# Reshaping a minibinder against adenine phosphoribosyltransferase

A tyrosine sits on a loop of adenine phosphoribosyltransferase from a Chloroflexota bacterium, and several side chains of our starting design, a 78-residue minibinder, gather around it. Every structure here is computed, and every verdict on binding is inferred from those models without any measurement.

Target sequence: MIMDIKSYIRYVDNYPSSGILFRDITPLIYSPKVFKYIIDKLCDHINPSEIDVICSIDSRGFIFGAPVSYKLSIPFVLLRKKGKLPPDVYSSNYQLEYGSSTLELSRNLVSINSNVALIDDLLATGGSALAANDLISKSGSLVKNFLFVIELLELNGRKKLPKNSNVFTVVED

Starting binder: DEKEEILQLLKSAAMLLVVMGDDGEEMADYTNMKAVAALKKLDPERLEEGKAMIRKAYEEGDLTPAFEELFEKIEAIN

Predicted complex (target, then binder):
């Protein structure tokens, strides 16, 4: 049975400012049935015999990546914003036109030639997902699966992700 | 009017960063891209008026300093 995930997103017009539509995921994670459904869907799209590591992007990605890691018994790795991990780290900049941001990954954590599943809450422009992909590549490994709870179709982030990767989103908005 | 809409987009991008921090970075970038694209479509007279409005808003603290590079790029348009 397909669950209506969009009905559990609270849409707040003009928040935090005029012309912005905020998507509040609180009702989604507050509902045990909905939250379980989302985690189960993400797990269904990960083959535990093929994926060595799950990684998630700071901070809302952790909400979804941690339960998946727990359920599948696959190691979990945090990708954090600049300065939040102790040294030594790999660093990668977001692909932003009018801004700059940096993600970091601890060195010597992900073994070389690992297959990684990246889990995040939202696929927007794809900038953070590309930065995460770059970090995993710098560690000598490969992101095989990109998984997101919500995809913002208007922003076309999916088109920026590696052509040969598997991209799964639970709901398109 | 177009100039006010452009300024509002820039203000909204700044507010995304203030309120949402790291979680708002991609949306703020996208919002700024829309504002700049709209600004580049203005005729030269309206472009200079738009720049003046943006400059005033920046000087008054209505746009965050996190986008100082963006402000310089806006000033450099045509």
């Amino acid at each position: 049975m397909i669950m209506d995930i969009k009905s559990y997103i609270r849409y707040v017009d003009n928040y935090p400012s005029s012309g912005i539509l905020f998507r509040d995921i609180t009702p989604l994670i507050y509902s045990p049935k909905v939250f379980k459904y989302i985690i189960d869907k993400l797990c269904d799209h990960i083959n535990p015999s093929e994926i060595d590591v799950i990684c998630s992007i700071d901070s809302r990605g952790f909400i979804f990546g941690a339960p998946v890691s727990y359920k599948l018994s696959i190691p979990f790795v945090l990708l954090r914003k600049k300065g939040k991990l102790p040294p030594d780290v790999y660093s990668s900049n977001y692909q932003l036109e009018y801004g700059s941001s940096t993600l970091e990954l601890s060195r010597n954590l992900v073994s070389i030639n690992s297959n990684v599943a990246l889990i995040d809450d939202l696929l927007a422009t794809g900038g953070s997902a590309l930065a995460a992909n770059d970090l995993i590549s710098k560690s000598g490994s490969l992101v095989k699966n990109f998984l997101f709870v919500i995809e913002l179709l208007e922003l076309n982030g999916r088109k920026k992700l590696p052509k040969n990767s598997n991209v799964f989103t639970v709901v398109e908005d | 009017d177009e100039k006010e809409e452009i300024l509002q987009l820039l203000k909204s991008a700044a507010m995304l960063l203030v309120v949402m921090g790291d979680d708002g970075e991609e949306m703020a970038d996208y919002t700024n891209m829309k504002a700049v694209a709209a600004l580049k479509k203005l005729d030269p007279e309206r472009l200079e008026e738009g720049k003046a409005m943006i400059r005033k808003a920046y000087e008054e603290g209505d746009l965050t300093p996190a986008f100082e590079e963006l402000f310089e790029k806006i000033e450099a348009i045509n």

That tyrosine is the target's Y98. The binder's first helix lies along the target loop from Y15 to I20, while its second reaches the target's K81 and the stretch from T125 to S128. Each candidate makes replacements in the parent, the best design so far, and is compared with it.

## E to D at position 25, L to R at position 70

Is this pair predicted to disrupt association with the target?

Result: Yes, severely, and the parent stays.

The binder's E25, on helix 2, forms a salt bridge with target K81 and a hydrogen bond to target S101. Its L70, on helix 4, rests against target Y98. The candidate has no reliable pose. Aspartate may fall short of those polar partners, and arginine may suit the ring less well.

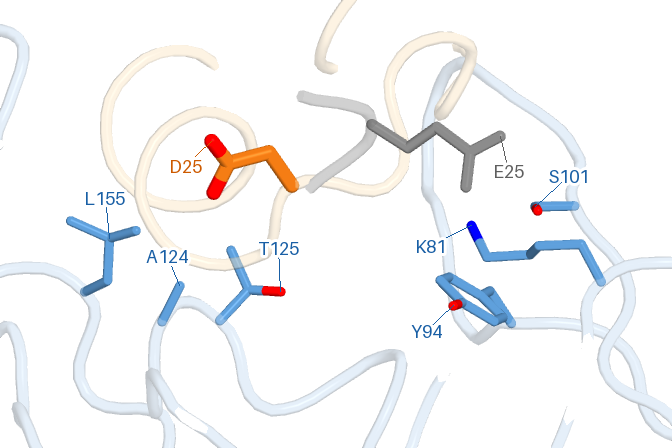
E to D at position 25, overlaid on the parent's pose near target K81 and S101, with the old side chain gray, the new one orange and target residues blue. Throughout, dashed lines are the polar contacts of just the one model drawn; the text follows the consensus of the predictions, so the two can differ.

## K to L at position 11, D to Q at position 22

Is modelled binding diminished in this variant?

Result: Yes, diminished, so neither replacement is kept.

The binder's K11, on helix 1, has no lasting target contact, but its D22, on helix 2, pairs with target K81 and K84. Neutral glutamine cannot form those salt bridges, which may be why no clear binding geometry emerges.

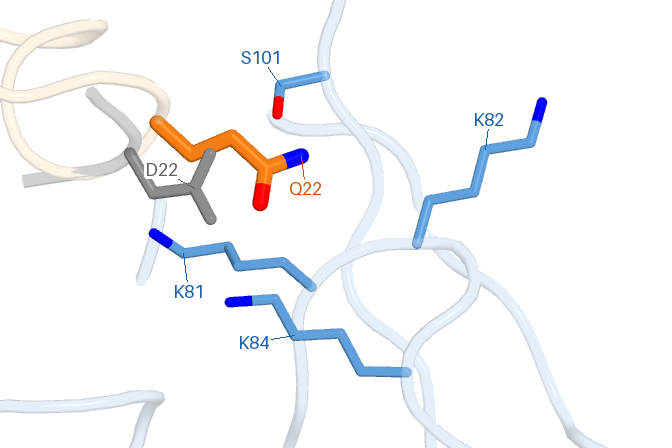
D to Q at position 22, with target K81 and K84.

## Q to I at position 8, L to I at position 16, E to A at position 25

Which bin does the prediction choose: stronger binder, weaker binder or no change?

Result: Weaker binder, by a wide margin.

In the parent, Q8 touches target S18, and L16 lies against target P16 and I20. Alanine at 25 removes the acid facing target K81. That is a plausible cost, but with three replacements and an uncertain pose, blame cannot be assigned.

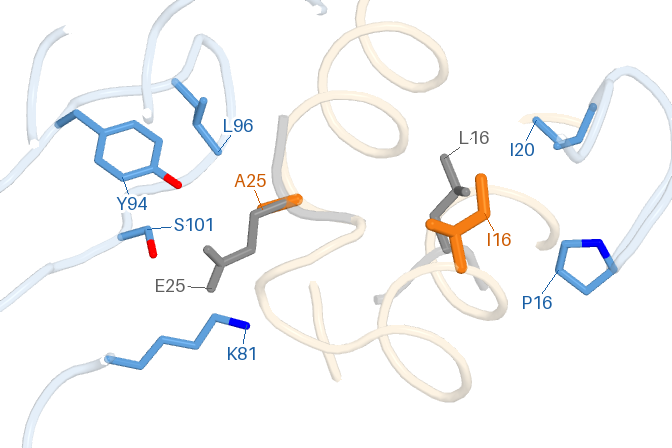
E to A at position 25 and L to I at position 16, with target P16, I20, K81 and S101.

## M to A at position 15, D to Y at position 23

Is this variant expected to be a poorer binder than the parent?

Result: No, about equivalent, and the parent stays.

On helix 1, alanine keeps methionine's contact with target P16 but loses S17. On helix 2, tyrosine keeps aspartate's contact with target R60 and adds F22 and L122. The extra packing brings no net benefit.

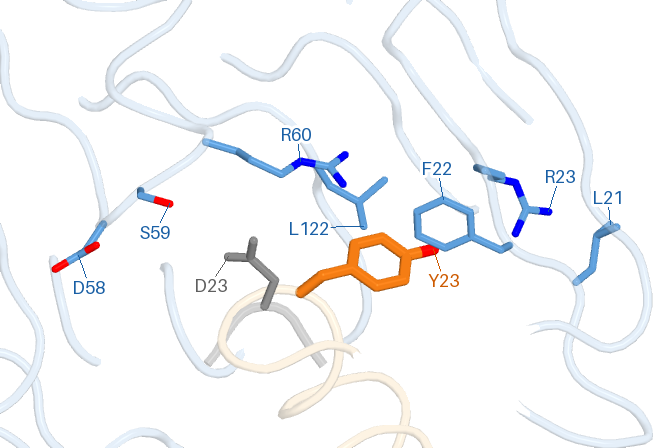
D to Y at position 23, with target F22, R60 and L122.

## M to A at position 15, M to F at position 20

Do these replacements disrupt the modelled association?

Result: No, they promote it, and this candidate becomes the parent.

The binder's M20, on helix 1, meets only target F22, whereas phenylalanine meets Y15, P16 and F22. A15 merely grazes the target, and the binder's D22 loses its salt bridge to K81. An aromatic ring nestled among other rings is an attractive explanation, though it is not tested alone.

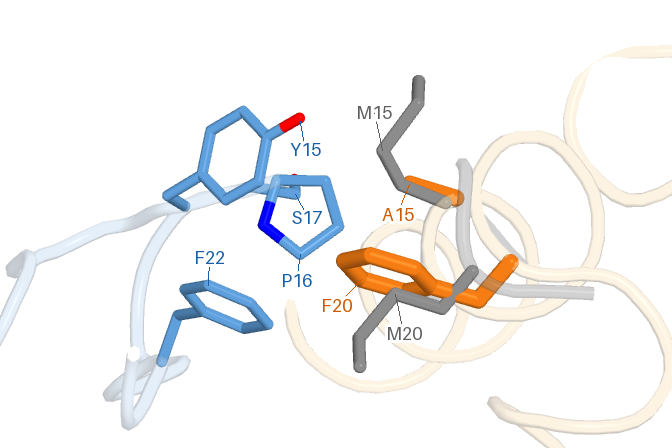
M to F at position 20 and M to A at position 15, with target Y15, P16, S17 and F22.

## N to A at position 32

Does this replacement diminish predicted binding?

Result: Yes, greatly, and it is set aside.

The binder's N32, on helix 2, leans on target Y98. With alanine, the binder cannot be placed with confidence. In this parent, the smaller side chain may leave the tyrosine poorly supported.

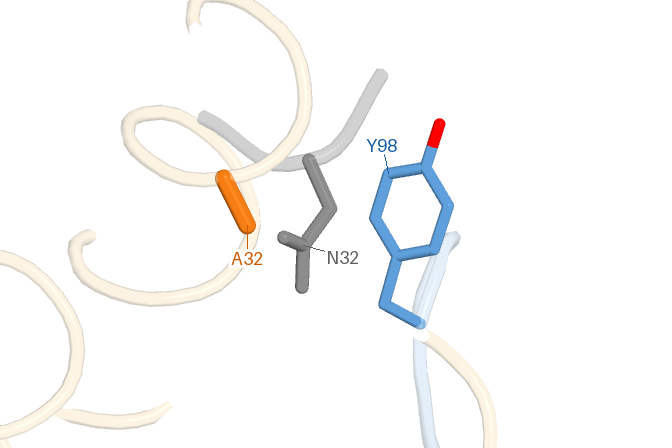
N to A at position 32, with target Y98.

## E to Q at position 26, L to F at position 70, K to Y at position 73

Does the model sort this trio as stronger, weaker or unchanged?

Result: Much weaker, so the parent stands.

The binder's E26 hydrogen bonds to target T125 and S128 and to the backbone of G127 and S128. Such a cluster of donors generally suits a carboxylate better than an amide. On helix 4, both new rings replace residues touching target Y98, and K73's bond to the backbone of target E97 is also at stake. No dependable pose remains to separate these effects.

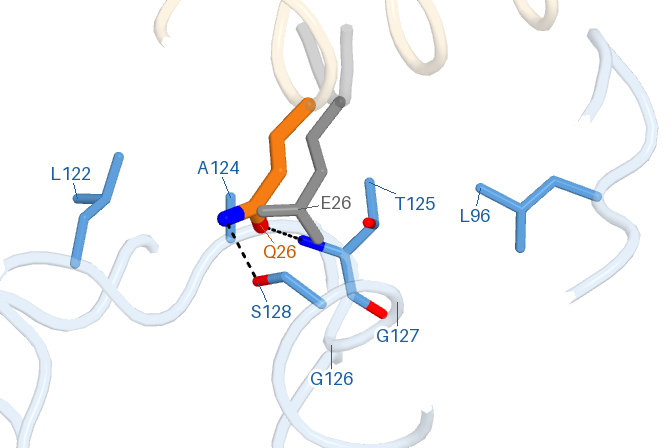
E to Q at position 26, with target T125, G127 and S128.

## E to D at positions 25 and 26, N to M at position 32

Is this a poorer predicted binder than the parent?

Result: Yes, far poorer, and nothing carries forward.

Both acids keep their charge but shorten, one beside target S101 and the other at the target's T125 loop. Methionine changes a contact with target Y98. The pose is unresolved, hinting that charge may be insufficient without reach.

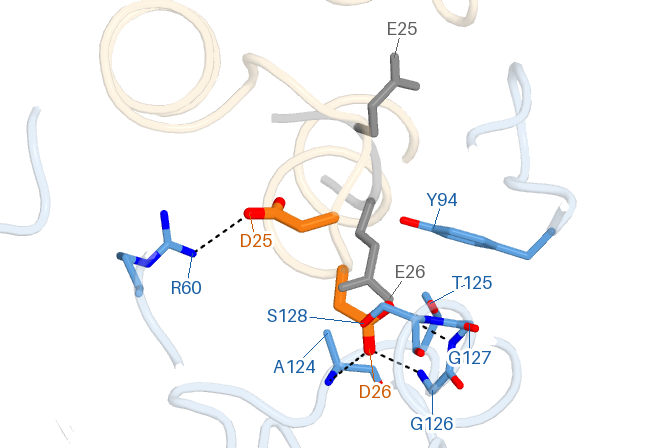
E to D at positions 25 and 26, with target Y94, T125, G127 and S128.

## Q to K at position 8, E to K at position 68

Is association expected to be disrupted by these lysines?

Result: Yes, it is weakened, and the parent is retained.

K8 gives up glutamine's contact with target S18, while position 68, on helix 4, has no steady contact before or after. The binder's Y30 also loses its hydrogen bond to target E154. These losses, or the added positive charge, may contribute.

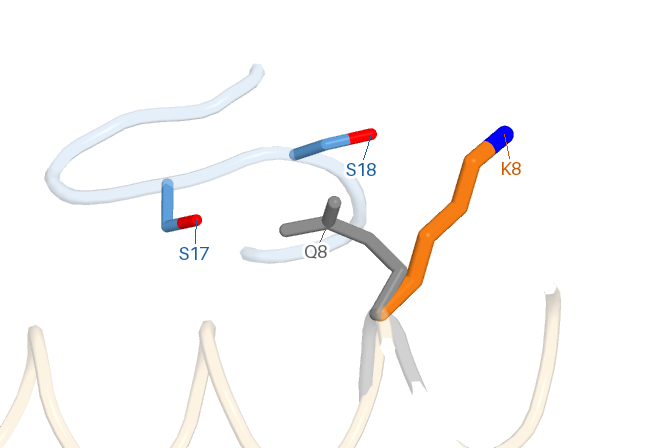
Q to K at position 8, with target S17 and S18.

## V to A at position 19, N to A at position 32

Is computed binding diminished by the two alanines?

Result: No, it is enhanced, and both enter the new parent.

A19, on helix 1, still touches target P16, while position 32 switches from target Y98 to E97. The binder's L17 now reaches Y98, and its E25 gains a hydrogen bond to target Y94, although D22 and D29 lose backbone bonds. Alanine at 32 alone fares badly in the same parent, so trimming position 19 seems to allow a different fit that accommodates it.

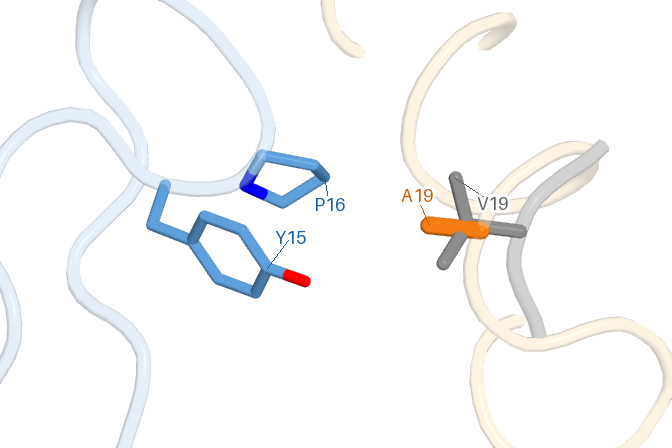
V to A at position 19, with target Y15 and P16.

## E to Y at position 25, D to L at position 29, L to R at position 70

Stronger, weaker or no change: what is predicted?

Result: Far weaker, and all three are dropped.

The parent's E25 now engages target K81, Y94, L96, Y98 and S101, and tyrosine cannot reproduce its salt bridge. Leucine at 29 removes an acid near target E97, but also the side chain's ability to hydrogen bond. Arginine again replaces the leucine against target Y98. The candidate finds no convincing pose.

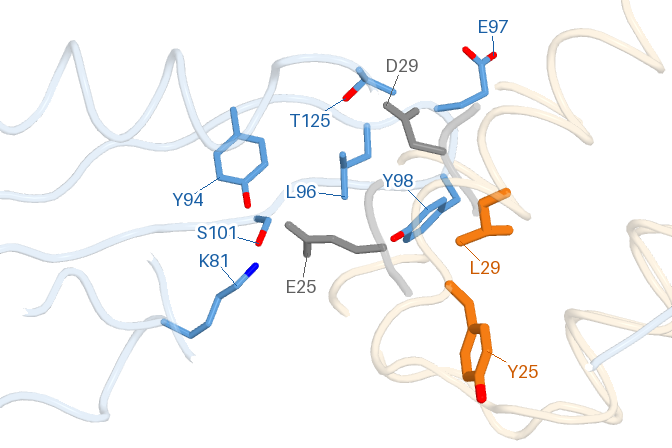
E to Y at position 25 and D to L at position 29, overlaid on the parent's pose with target K81, L96, E97 and Y98.

## L to V at position 16, E to D at position 25

Does this variant model as a poorer binder than the parent?

Result: Yes, a much poorer one.

Both side chains shorten, L16 where it meets target P16 and I20, and E25 where it meets target K81, Y94 and S101. Lost reach at either site could explain the uncertain placement.

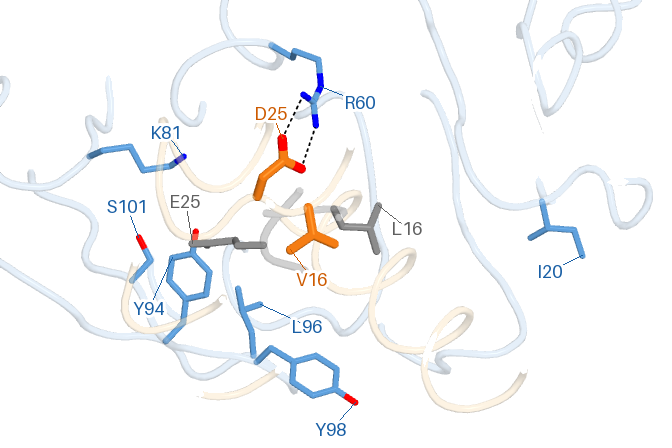
E to D at position 25 and L to V at position 16, with target I20, K81, Y94 and S101.

## E to D at position 25, L to V at position 70

Does this pairing disrupt predicted association?

Result: Yes, sharply, leaving the parent in place.

Valine stays hydrophobic but offers target E97 and Y98 less reach than leucine, and no trustworthy pose appears. Every candidate with aspartate at 25 fares badly, which casts suspicion on it, although it always has company.

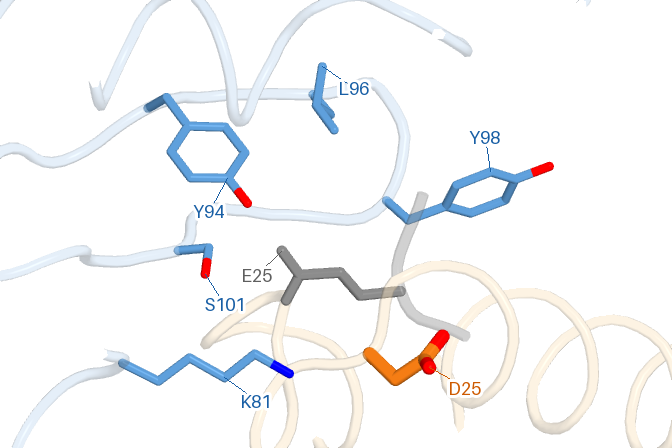
E to D at position 25, with target K81, Y94 and S101.

## S to Q at position 12

Is expected binding diminished with glutamine here?

Result: No, it is enhanced, and Q12 joins the parent.

On helix 1, serine hydrogen bonds to target S17 and the backbone of S18, and touches I20. Glutamine loses the S17 bond, keeps the rest and adds target G19. This replacement earns the credit alone. Its length may fit the loop better, though the contacts do not settle why.

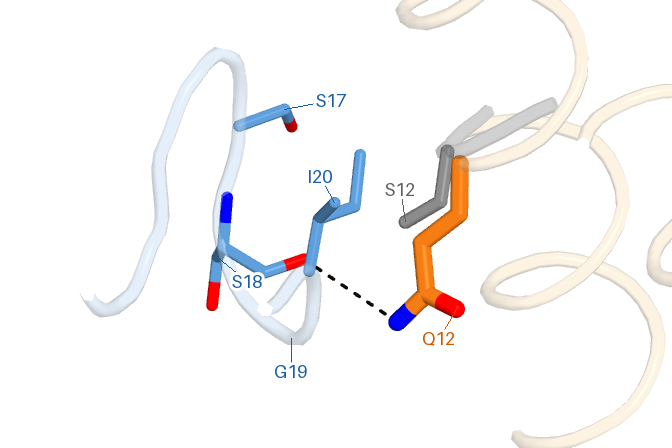
S to Q at position 12, with target S17, S18, G19 and I20.

## T to Y at position 31, M to K at position 33, A to E at position 66

Into which predicted bin does this go: stronger, weaker or no change?

Result: Stronger binder, and all three are kept.

On helix 2, Y31 brushes target G19 and I20, where threonine had no steady contact. K33 lies against target E97, as methionine did. E66, in a loop, only skims target Y98, like the alanine before it. Lysine may complement E97's charge, but no salt bridge appears and no replacement is isolated.

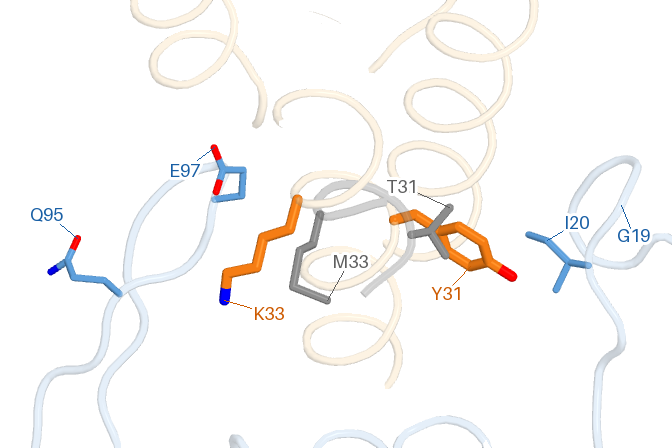
M to K at position 33 and T to Y at position 31, with target G19, I20 and E97.

## D to Y at position 23, D to E at position 62

Is this variant predicted to bind more poorly than the parent?

Result: Yes, more poorly, so it is not adopted.

The binder's D23 hardly reaches target D58, S59 and R60, while tyrosine packs against R60 and hydrogen bonds to it. Loop position 62 has no stable contact either way. The binder's D29 ends up near the like-charged target E97, a possible cost. Again, a candidate with Y23 gains contact without improving.

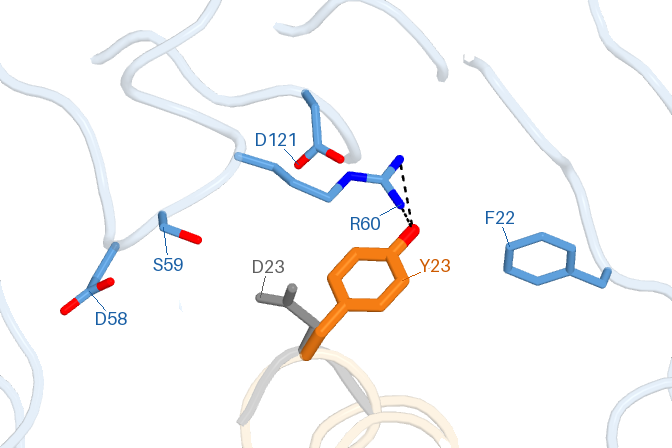
D to Y at position 23, with target D58, S59 and R60.

## What this target wants

The best design is the parent that acquires Y31, K33 and E66, and it also carries Q12, A15, A19, F20 and A32. It is predicted to bind far better than the start, with a confidently modelled interface.

Final binder: DEKEEILQLLKQAAALLVAFGDDGEEMADYYAKKAVAALKKLDPERLEEGKAMIRKAYEEGDLTPEFEELFEKIEAIN

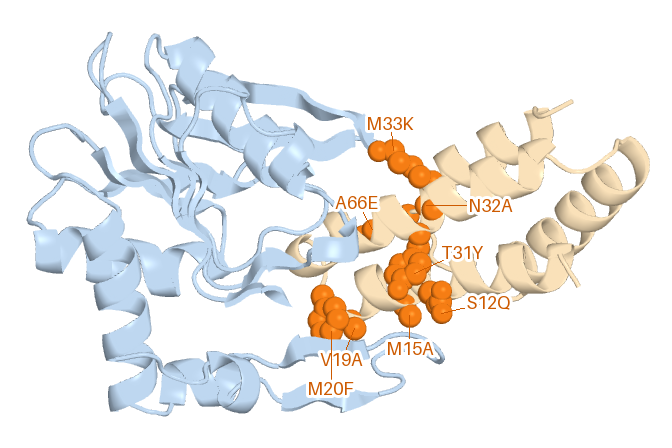
The final complex, with the target pale blue, the binder pale orange and side chains that differ from the start as orange spheres.

The predictions favor glutamates at binder positions 25 and 26, the first reaching target K81, Y94 and S101, and the second bonding into the loop from T125 to S128. They also favor keeping D22 beside the target's lysines and D29 at the backbone of target E97. Much of this evidence comes from combined replacements.

Along the target's Y15 to F22 stretch, the preferred binder offers glutamine at 12, leucine at 16, a small residue at 19 and an aromatic ring at 20. Around target Y98 it offers hydrophobic L17, F67 and L70, with K33 and K73 beside target E97.

The models argue against shortening or neutralizing the two glutamates, replacing L70, or putting alanine at 32 without alanine at 19. They give no reason to add bulk at 23 simply for more contact.